Mutations in a minibinder against an ester cyclase

The target is an ester cyclase from Dyadobacter luticola.

Target sequence: MTPEENKKFMSNFVEEVINKKNINAVDELAAEDFLEHLPFPGQGPGREGLKFAINSMLTGFPDMHWTVDEQVAEGDTVVTRFSWTGTHDGDFMGIPPTNKKVETWGVVIDVVRDGLFAESRIIMDTMGLLQQLGVMG

Starting binder sequence: MSEDDRKAGLLAELFREAVVLSEAGLLSEEEIENYFRVLAIILRNMDPDTREIMLDFMERKYPGFRDFVRRLREEVKR

In silico complex, binder last:
């Protein structure tokens, strides 16, 4: 697909899977051998690992919402700068719910191959997230 | 705002973040390389004159990251 088509593909993934909570769409949108280069603790391989990571976030932040702020695409790669909000109403990575609202941002470097989400690398403001949750300090 | 202005803004934001976190000892080697990958993609996809201005700015603003910026400049050559 073209870089512009890849941008739209990744924006659609964010909307359908993350924002609409349609986790089962991962079966149609991601490669079976999906590669997360920086997996979450406990994340296994493939698209099943991707579902685990997304479900882990949604368990911690059931109202999580991502906004795509900017995208830059090159070949099969899409860089997406996103902002996200959520309320910490469940366990997240061993941290019990704090009921705090968070507003932060990240960048994902995603590869779309053969019309499927094939690889991801994420840059997140982890320290800022922990500070907003009140567990730093 | 032009597309290159938005790309320059994103580039500056991410590089500053990488510098601040790296100086605080908060980035692993793999995390630093992810910043490198993002910055390279952004730079390759902006106007060549703007790219050079941004690389010069980055090197001048953060002299402790000169080797990182030199690597970046080599990576984005055409």

All structures here are computed, and the effects on binding are predictions drawn from them that no experiment has tested.

Is Y to G at binder position 35 predicted to be a gain, a loss or neutral for binding? A large loss against the starting design, which is the baseline until a mutant improves on it. Y35, in the binder's second helix, rests against target I123. Glycine has no side chain to keep that contact and may also loosen the helix, which would explain why binder E30, N34 and R37 lose contacts too.

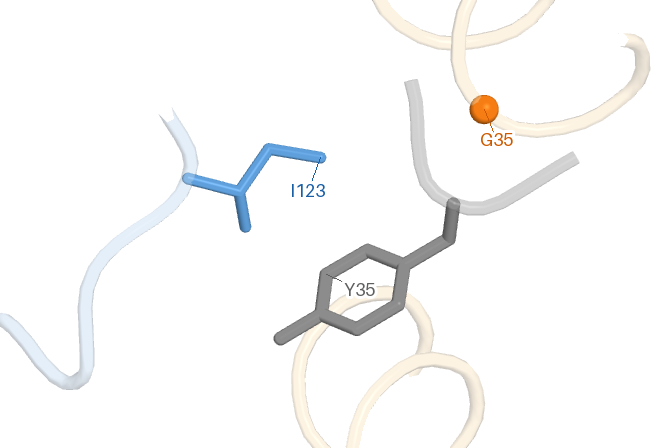
Y to G at position 35 beside target I123, with the old side chain gray, the new residue orange and target residues blue. Only one of the repeated predictions is pictured each time, with dashes for its possible hydrogen bonds; the text counts only contacts that most of the models share.

Is the mutant with N to K at position 45 expected to bind worse? Yes, far worse. Lysine still touches target V72 but trades a hydrogen bond with target E74 for one with the backbone of A73. Binder R6 and E30 also lose contacts, so fitting the longer side chain may shift the wider interface.

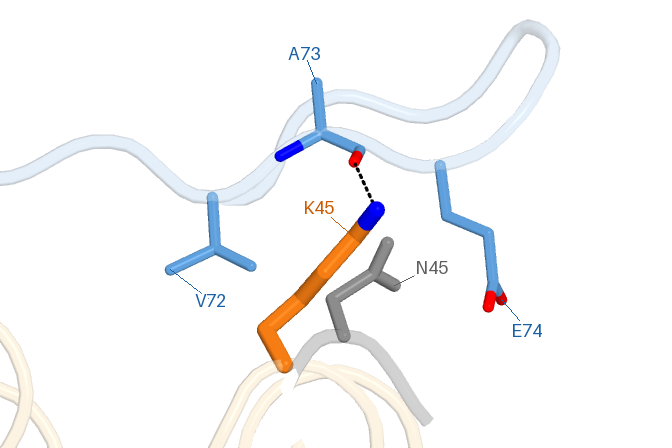
N to K at position 45, with target V72, A73 and E74.

Does R to H at position 37 favor or disfavor predicted binding? It disfavors it. The arginine, in the second helix, lies against target R121 despite their shared positive charge. The shorter histidine hardly reaches R121, and binder E30 loses its salt bridge to that residue. The lost contacts seem to outweigh any relief from repulsion.

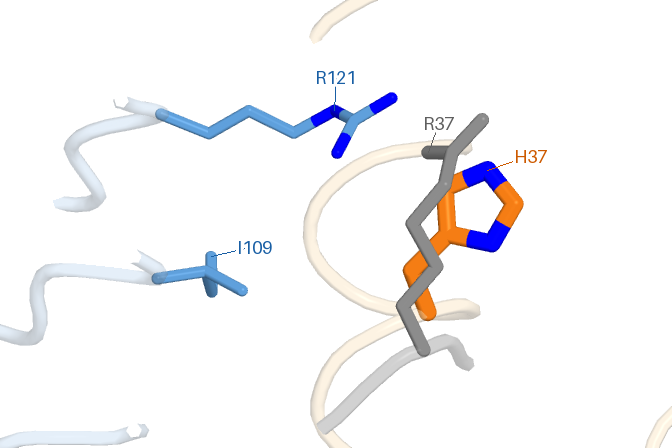
R to H at position 37, with target I109 and R121.

Does E to D at position 13 count as a gain, a loss or neutral in modeled binding? A loss. E13, in the binder's first helix, forms a salt bridge with target R81. Aspartate keeps the charge but is one carbon shorter and only grazes R81, suggesting that reach matters here.

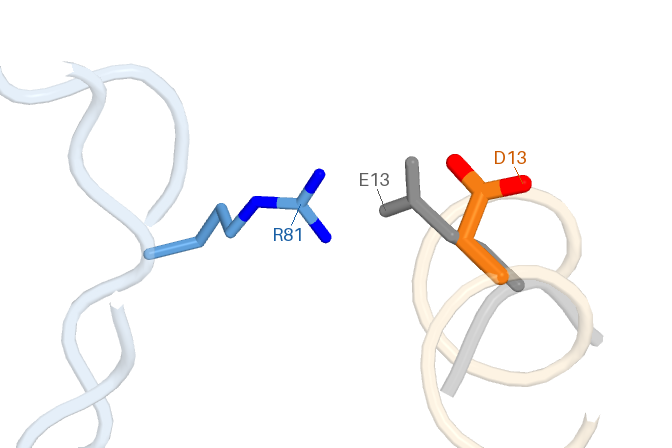
E to D at position 13, with target R81.

Is I to W at position 41 predicted to weaken binding? Yes, it is. I41, in the second helix, sits on target V79. Tryptophan spreads onto target A73, E74, T77 and I109 as well, while contacts form and break elsewhere, including the loss of binder V38's contact with target V107. The ring may gain its extra surface at the expense of the overall fit.

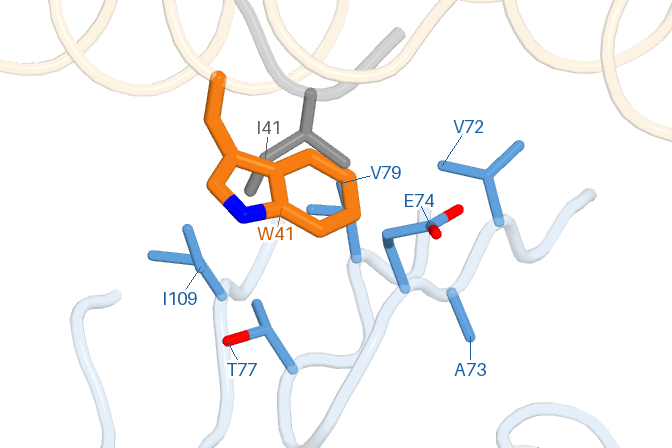
I to W at position 41, with target A73, E74, T77, V79 and I109.

Does E to L at position 17 help or hinder computed binding? It hinders it. E17, in the first helix, touches target W105 and lies near the similarly charged D125. Leucine removes that repulsion and touches both, although binder E30 loses its salt bridge. A purely hydrophobic side chain may be a poor neighbor for the aspartate.

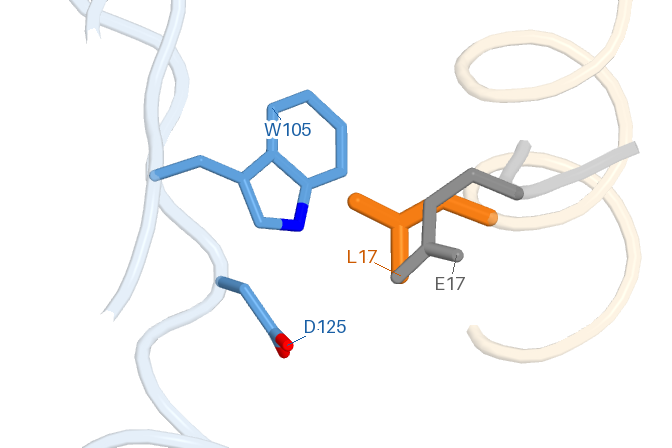
E to L at position 17, with target W105 and D125.

Gain, loss or neutral: what is the binding prediction for E to K at position 13? A loss. Lysine replaces the salt bridge to target R81 with a probably unfavorable pairing of positive charges. Neighboring binder L14 also loses contact with target W105.

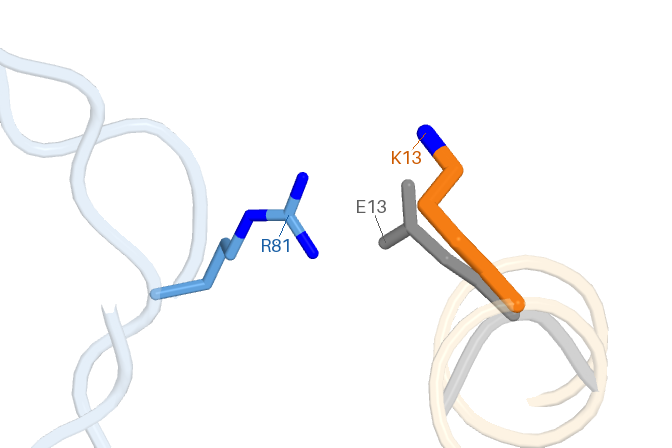
E to K at position 13, with target R81.

Is the mutant with E to R at position 13 expected to bind worse? Yes, worse. Arginine likewise puts a positive charge beside target R81. Together, the three substitutions suggest that this position needs both the negative charge and the length of glutamate.

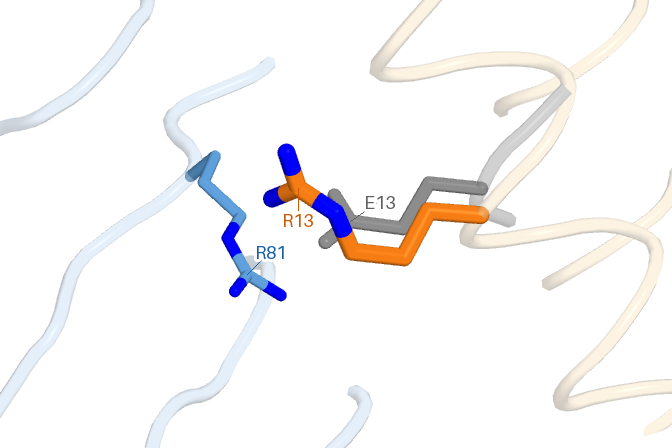
E to R at position 13, with target R81.

Do V to F at position 38 and N to S at position 45 together favor or disfavor predicted binding? They strongly disfavor it. In the baseline, V38 nestles against target V107 and I109, and N45 meets target V72 and E74. The mutant cannot be placed reliably on the target, so its contacts are unknown. Crowding by phenylalanine is plausible, but neither mutation can be blamed alone.

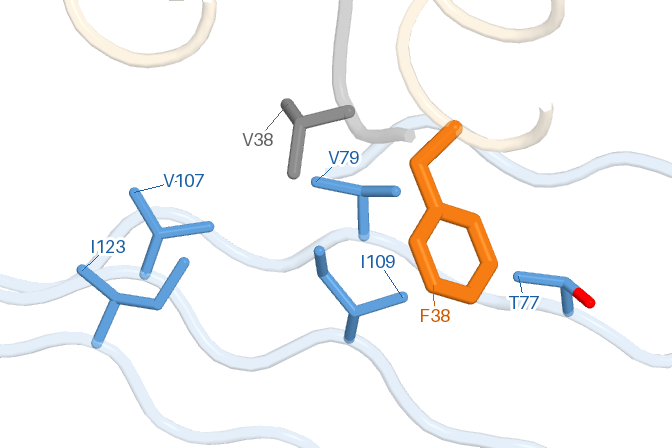
V to F at position 38, with target V79, V107, I109 and I123.

Is I to F at position 41 a gain, a loss or neutral for modeled binding? A large loss. With a rigid ring replacing the isoleucine that touches target V79, no dependable arrangement of the complex emerges. Size alone cannot explain this, since the larger tryptophan does less harm.

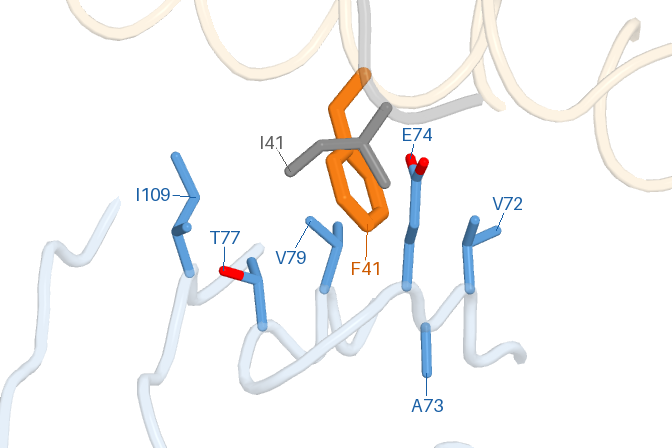
I to F at position 41, with target V72, E74, T77 and V79.

Are N to D at position 34 and N to A at position 45 together predicted to weaken binding? Yes, they are. In the second helix, D34 gains a salt bridge to target R121 but loses contact with I123. A45 cannot keep the hydrogen bond to target E74 and only brushes V72. The new bridge apparently fails to repay these losses, though the two mutations are not tested separately.

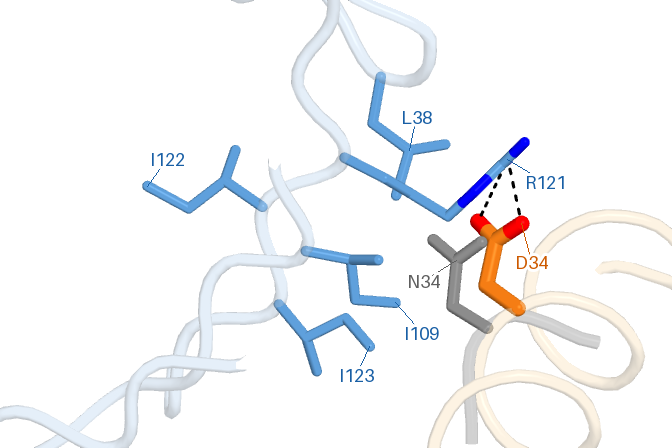
N to D at position 34, with target R121, I122 and I123.

Does I to R at position 41 favor or disfavor computed binding? It disfavors it heavily. The binder's placement becomes too uncertain to read contacts from, but a long, charged side chain is a likely mismatch for hydrophobic target V79. Isoleucine beats every replacement tried here, and the starting design is still the baseline.

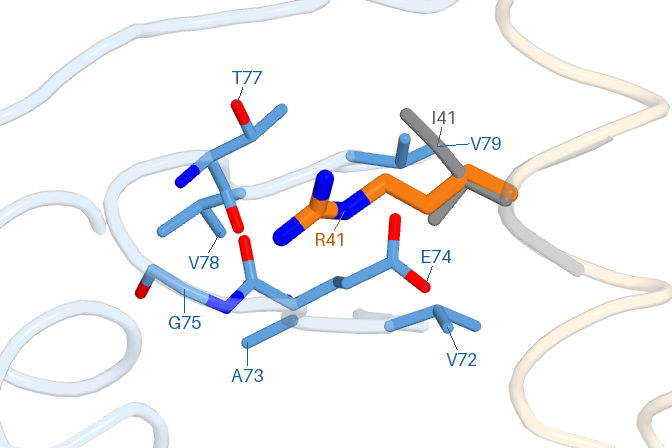
I to R at position 41, overlaid on the earlier design's pose, with target E74, T77 and V79.

Is E to H at position 17 predicted to bring a gain, a loss or no change in binding? A gain. Histidine keeps the contact with target W105 and replaces the repulsion from target D125 with packing and a hydrogen bond. Unlike leucine, it offers the aspartate a polar partner, which may explain the difference, as both mutants lose binder E30's salt bridge. H17 joins the baseline.

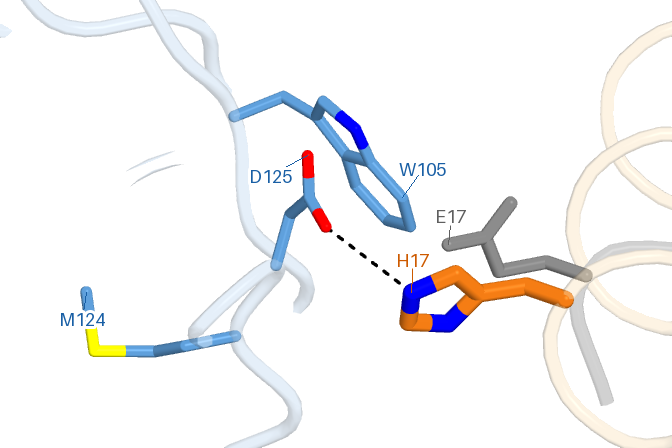
E to H at position 17, with target W105, M124 and D125.

Is the mutant with H to S at position 17 and V to A at position 19 expected to bind worse? No, about equally. Serine loses the hydrogen bond to target D125 and scarcely meets W105, while position 19 has no lasting target contact either way. Binder E30 regains its salt bridge, but the contacts do not fully explain the tie. Being polar without a negative charge may be what counts at position 17. The baseline keeps H17 and V19.

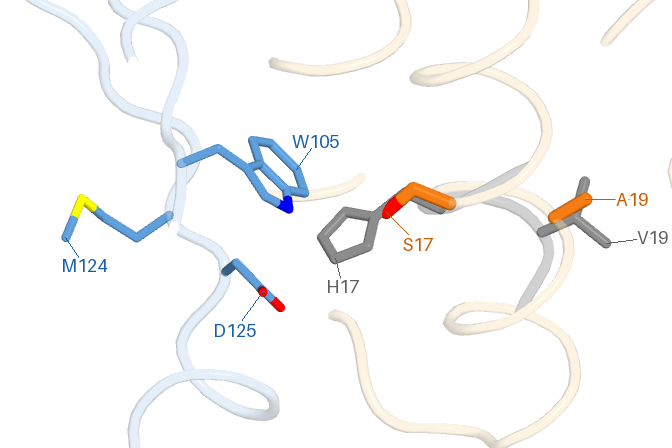
H to S at position 17 and V to A at position 19, with target W105, M124 and D125.

Does K to Y at binder position 7 help or hinder predicted binding? It helps. The lysine, in the first helix, touches only target V72. Tyrosine keeps that contact, lies against target E70 and hydrogen-bonds to the backbone of Q71. A broad ring with a polar tip seems well suited to this strand, and Y7 is carried forward.

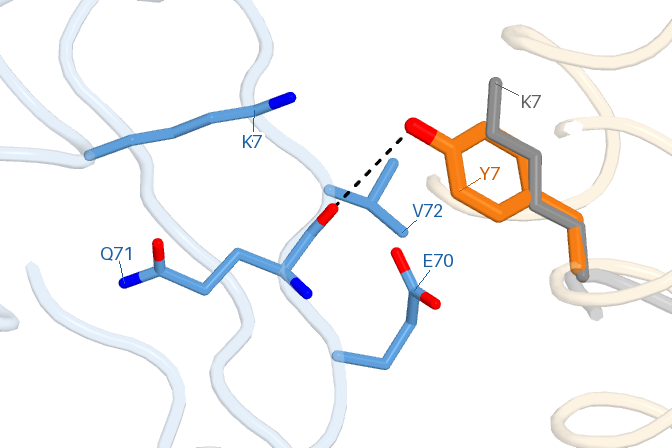
K to Y at binder position 7, with target K7, E70, Q71 and V72.

Is V to A at position 38 a gain, a loss or neutral for computed binding? A gain. Alanine gives up target V107 and keeps I109, while new contacts appear between binder E13 and target W105, binder L14 and target I123, and binder I41 and target T77. The smaller side chain may let both helices settle more snugly. A38 enters the baseline.

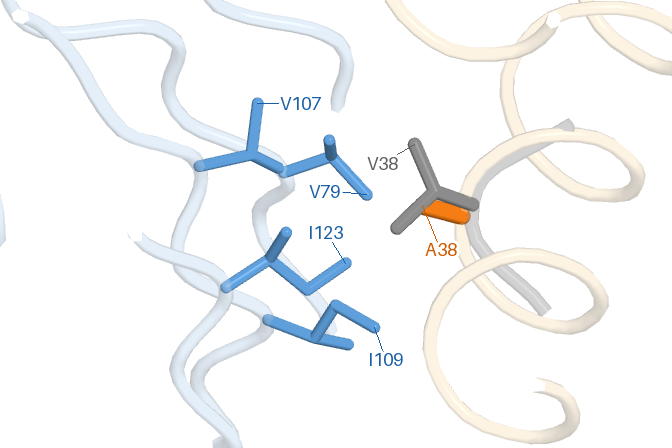
V to A at position 38, with target V79, V107, I109 and I123.

Are Y to W at position 7 and H to V at position 17 together expected to make binding worse? Yes, far worse. The pair removes the side chains that hydrogen-bond to target Q71 and D125, and no trustworthy model of the complex results. Tryptophan may fit the strand poorly, or valine may share leucine's drawback at position 17, but their effects cannot be separated.

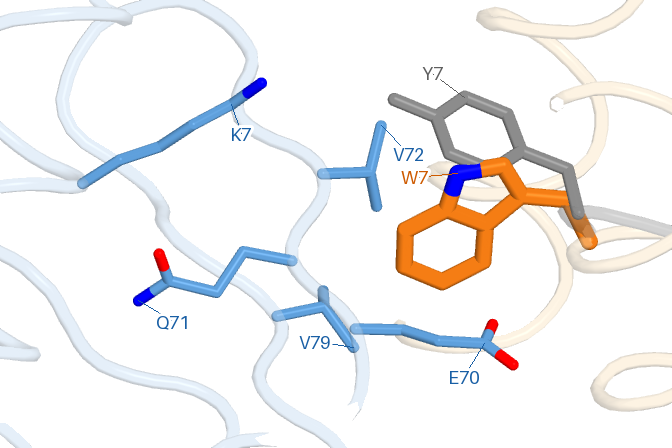
Y to W at binder position 7, with target K7, E70, Q71 and V72.

Does R to Q at position 37 favor or disfavor modeled binding? It does neither. Glutamine stays against target R121 without the like charge, and binder N34 gains a hydrogen bond to the backbone of target I122. Removing the charge thus appears insufficient by itself, and the baseline keeps R37.

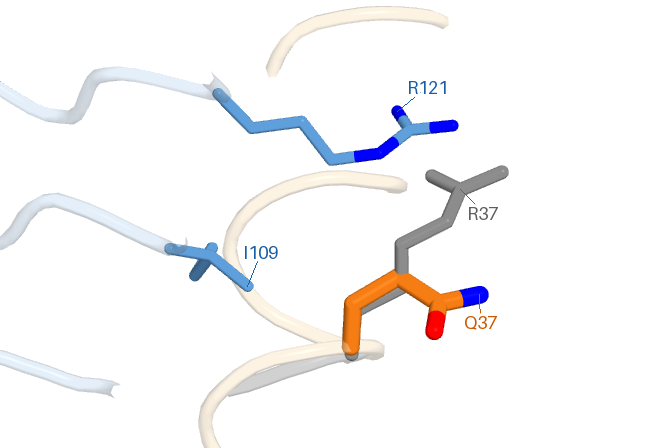
R to Q at position 37, with target I109 and R121.

Do R to I at position 37 and M to L at position 46 amount to a gain, a loss or no change in predicted binding? A gain. Isoleucine keeps the contact with target R121 and adds hydrophobic packing against I109. Position 46, in a loop, stays out of steady contact. Hydrogen bonds form from binder Y7 to target K7 and from binder N34 to the target I122 backbone, while binder N45 loses its bond to target E74. The new packing is a plausible cause, but neither mutation is tested alone. Both are kept.

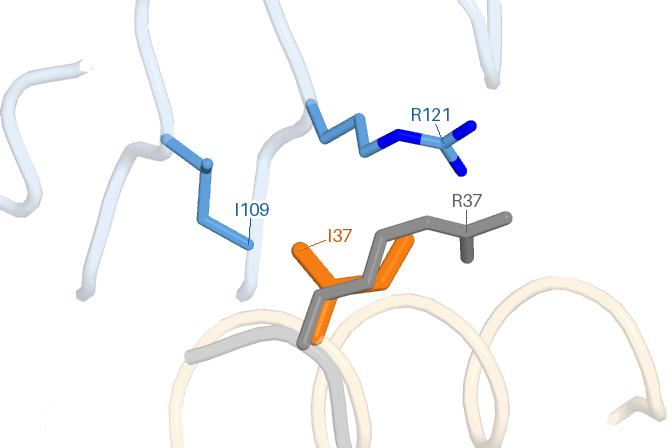
R to I at position 37, with target I109 and R121.

This mutant is the best design overall and is predicted to bind far better than the start. It carries Y7, H17, I37, A38 and L46.

Final binder sequence: MSEDDRYAGLLAELFRHAVVLSEAGLLSEEEIENYFIALAIILRNLDPDTREIMLDFMERKYPGFRDFVRRLREEVKR

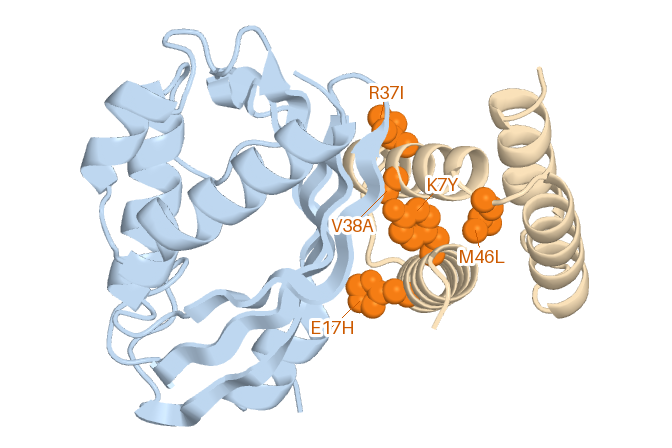
The whole final complex, with the target pale blue, the binder pale orange and side chains that differ from the start as orange spheres.

What does this target want from a binder? The predictions favor two helices that lay hydrophobic side chains across the target's strands and match the polar residues around them. On the first helix, they favor tyrosine at position 7 against target E70 to V72, glutamate at 13 to reach target R81, and a polar, non-acidic residue such as histidine at 17 beside target W105 and D125. Binder L14, never varied, covers target W105, V107 and I123.

On the second helix, they favor keeping N34 and Y35 against target I123, a small alanine at 38 against target I109, isoleucine at 41 on target V79, and asparagine at 45 beside target V72. Isoleucine at 37 also does well, at least together with L46. They argue against a shorter or positive side chain at 13, leucine at 17, glycine at 35, histidine at 37, aromatic rings or arginine at 41, and lysine at 45. In these models, a side chain that lets its neighbors fit can be worth more than one that touches more of the target.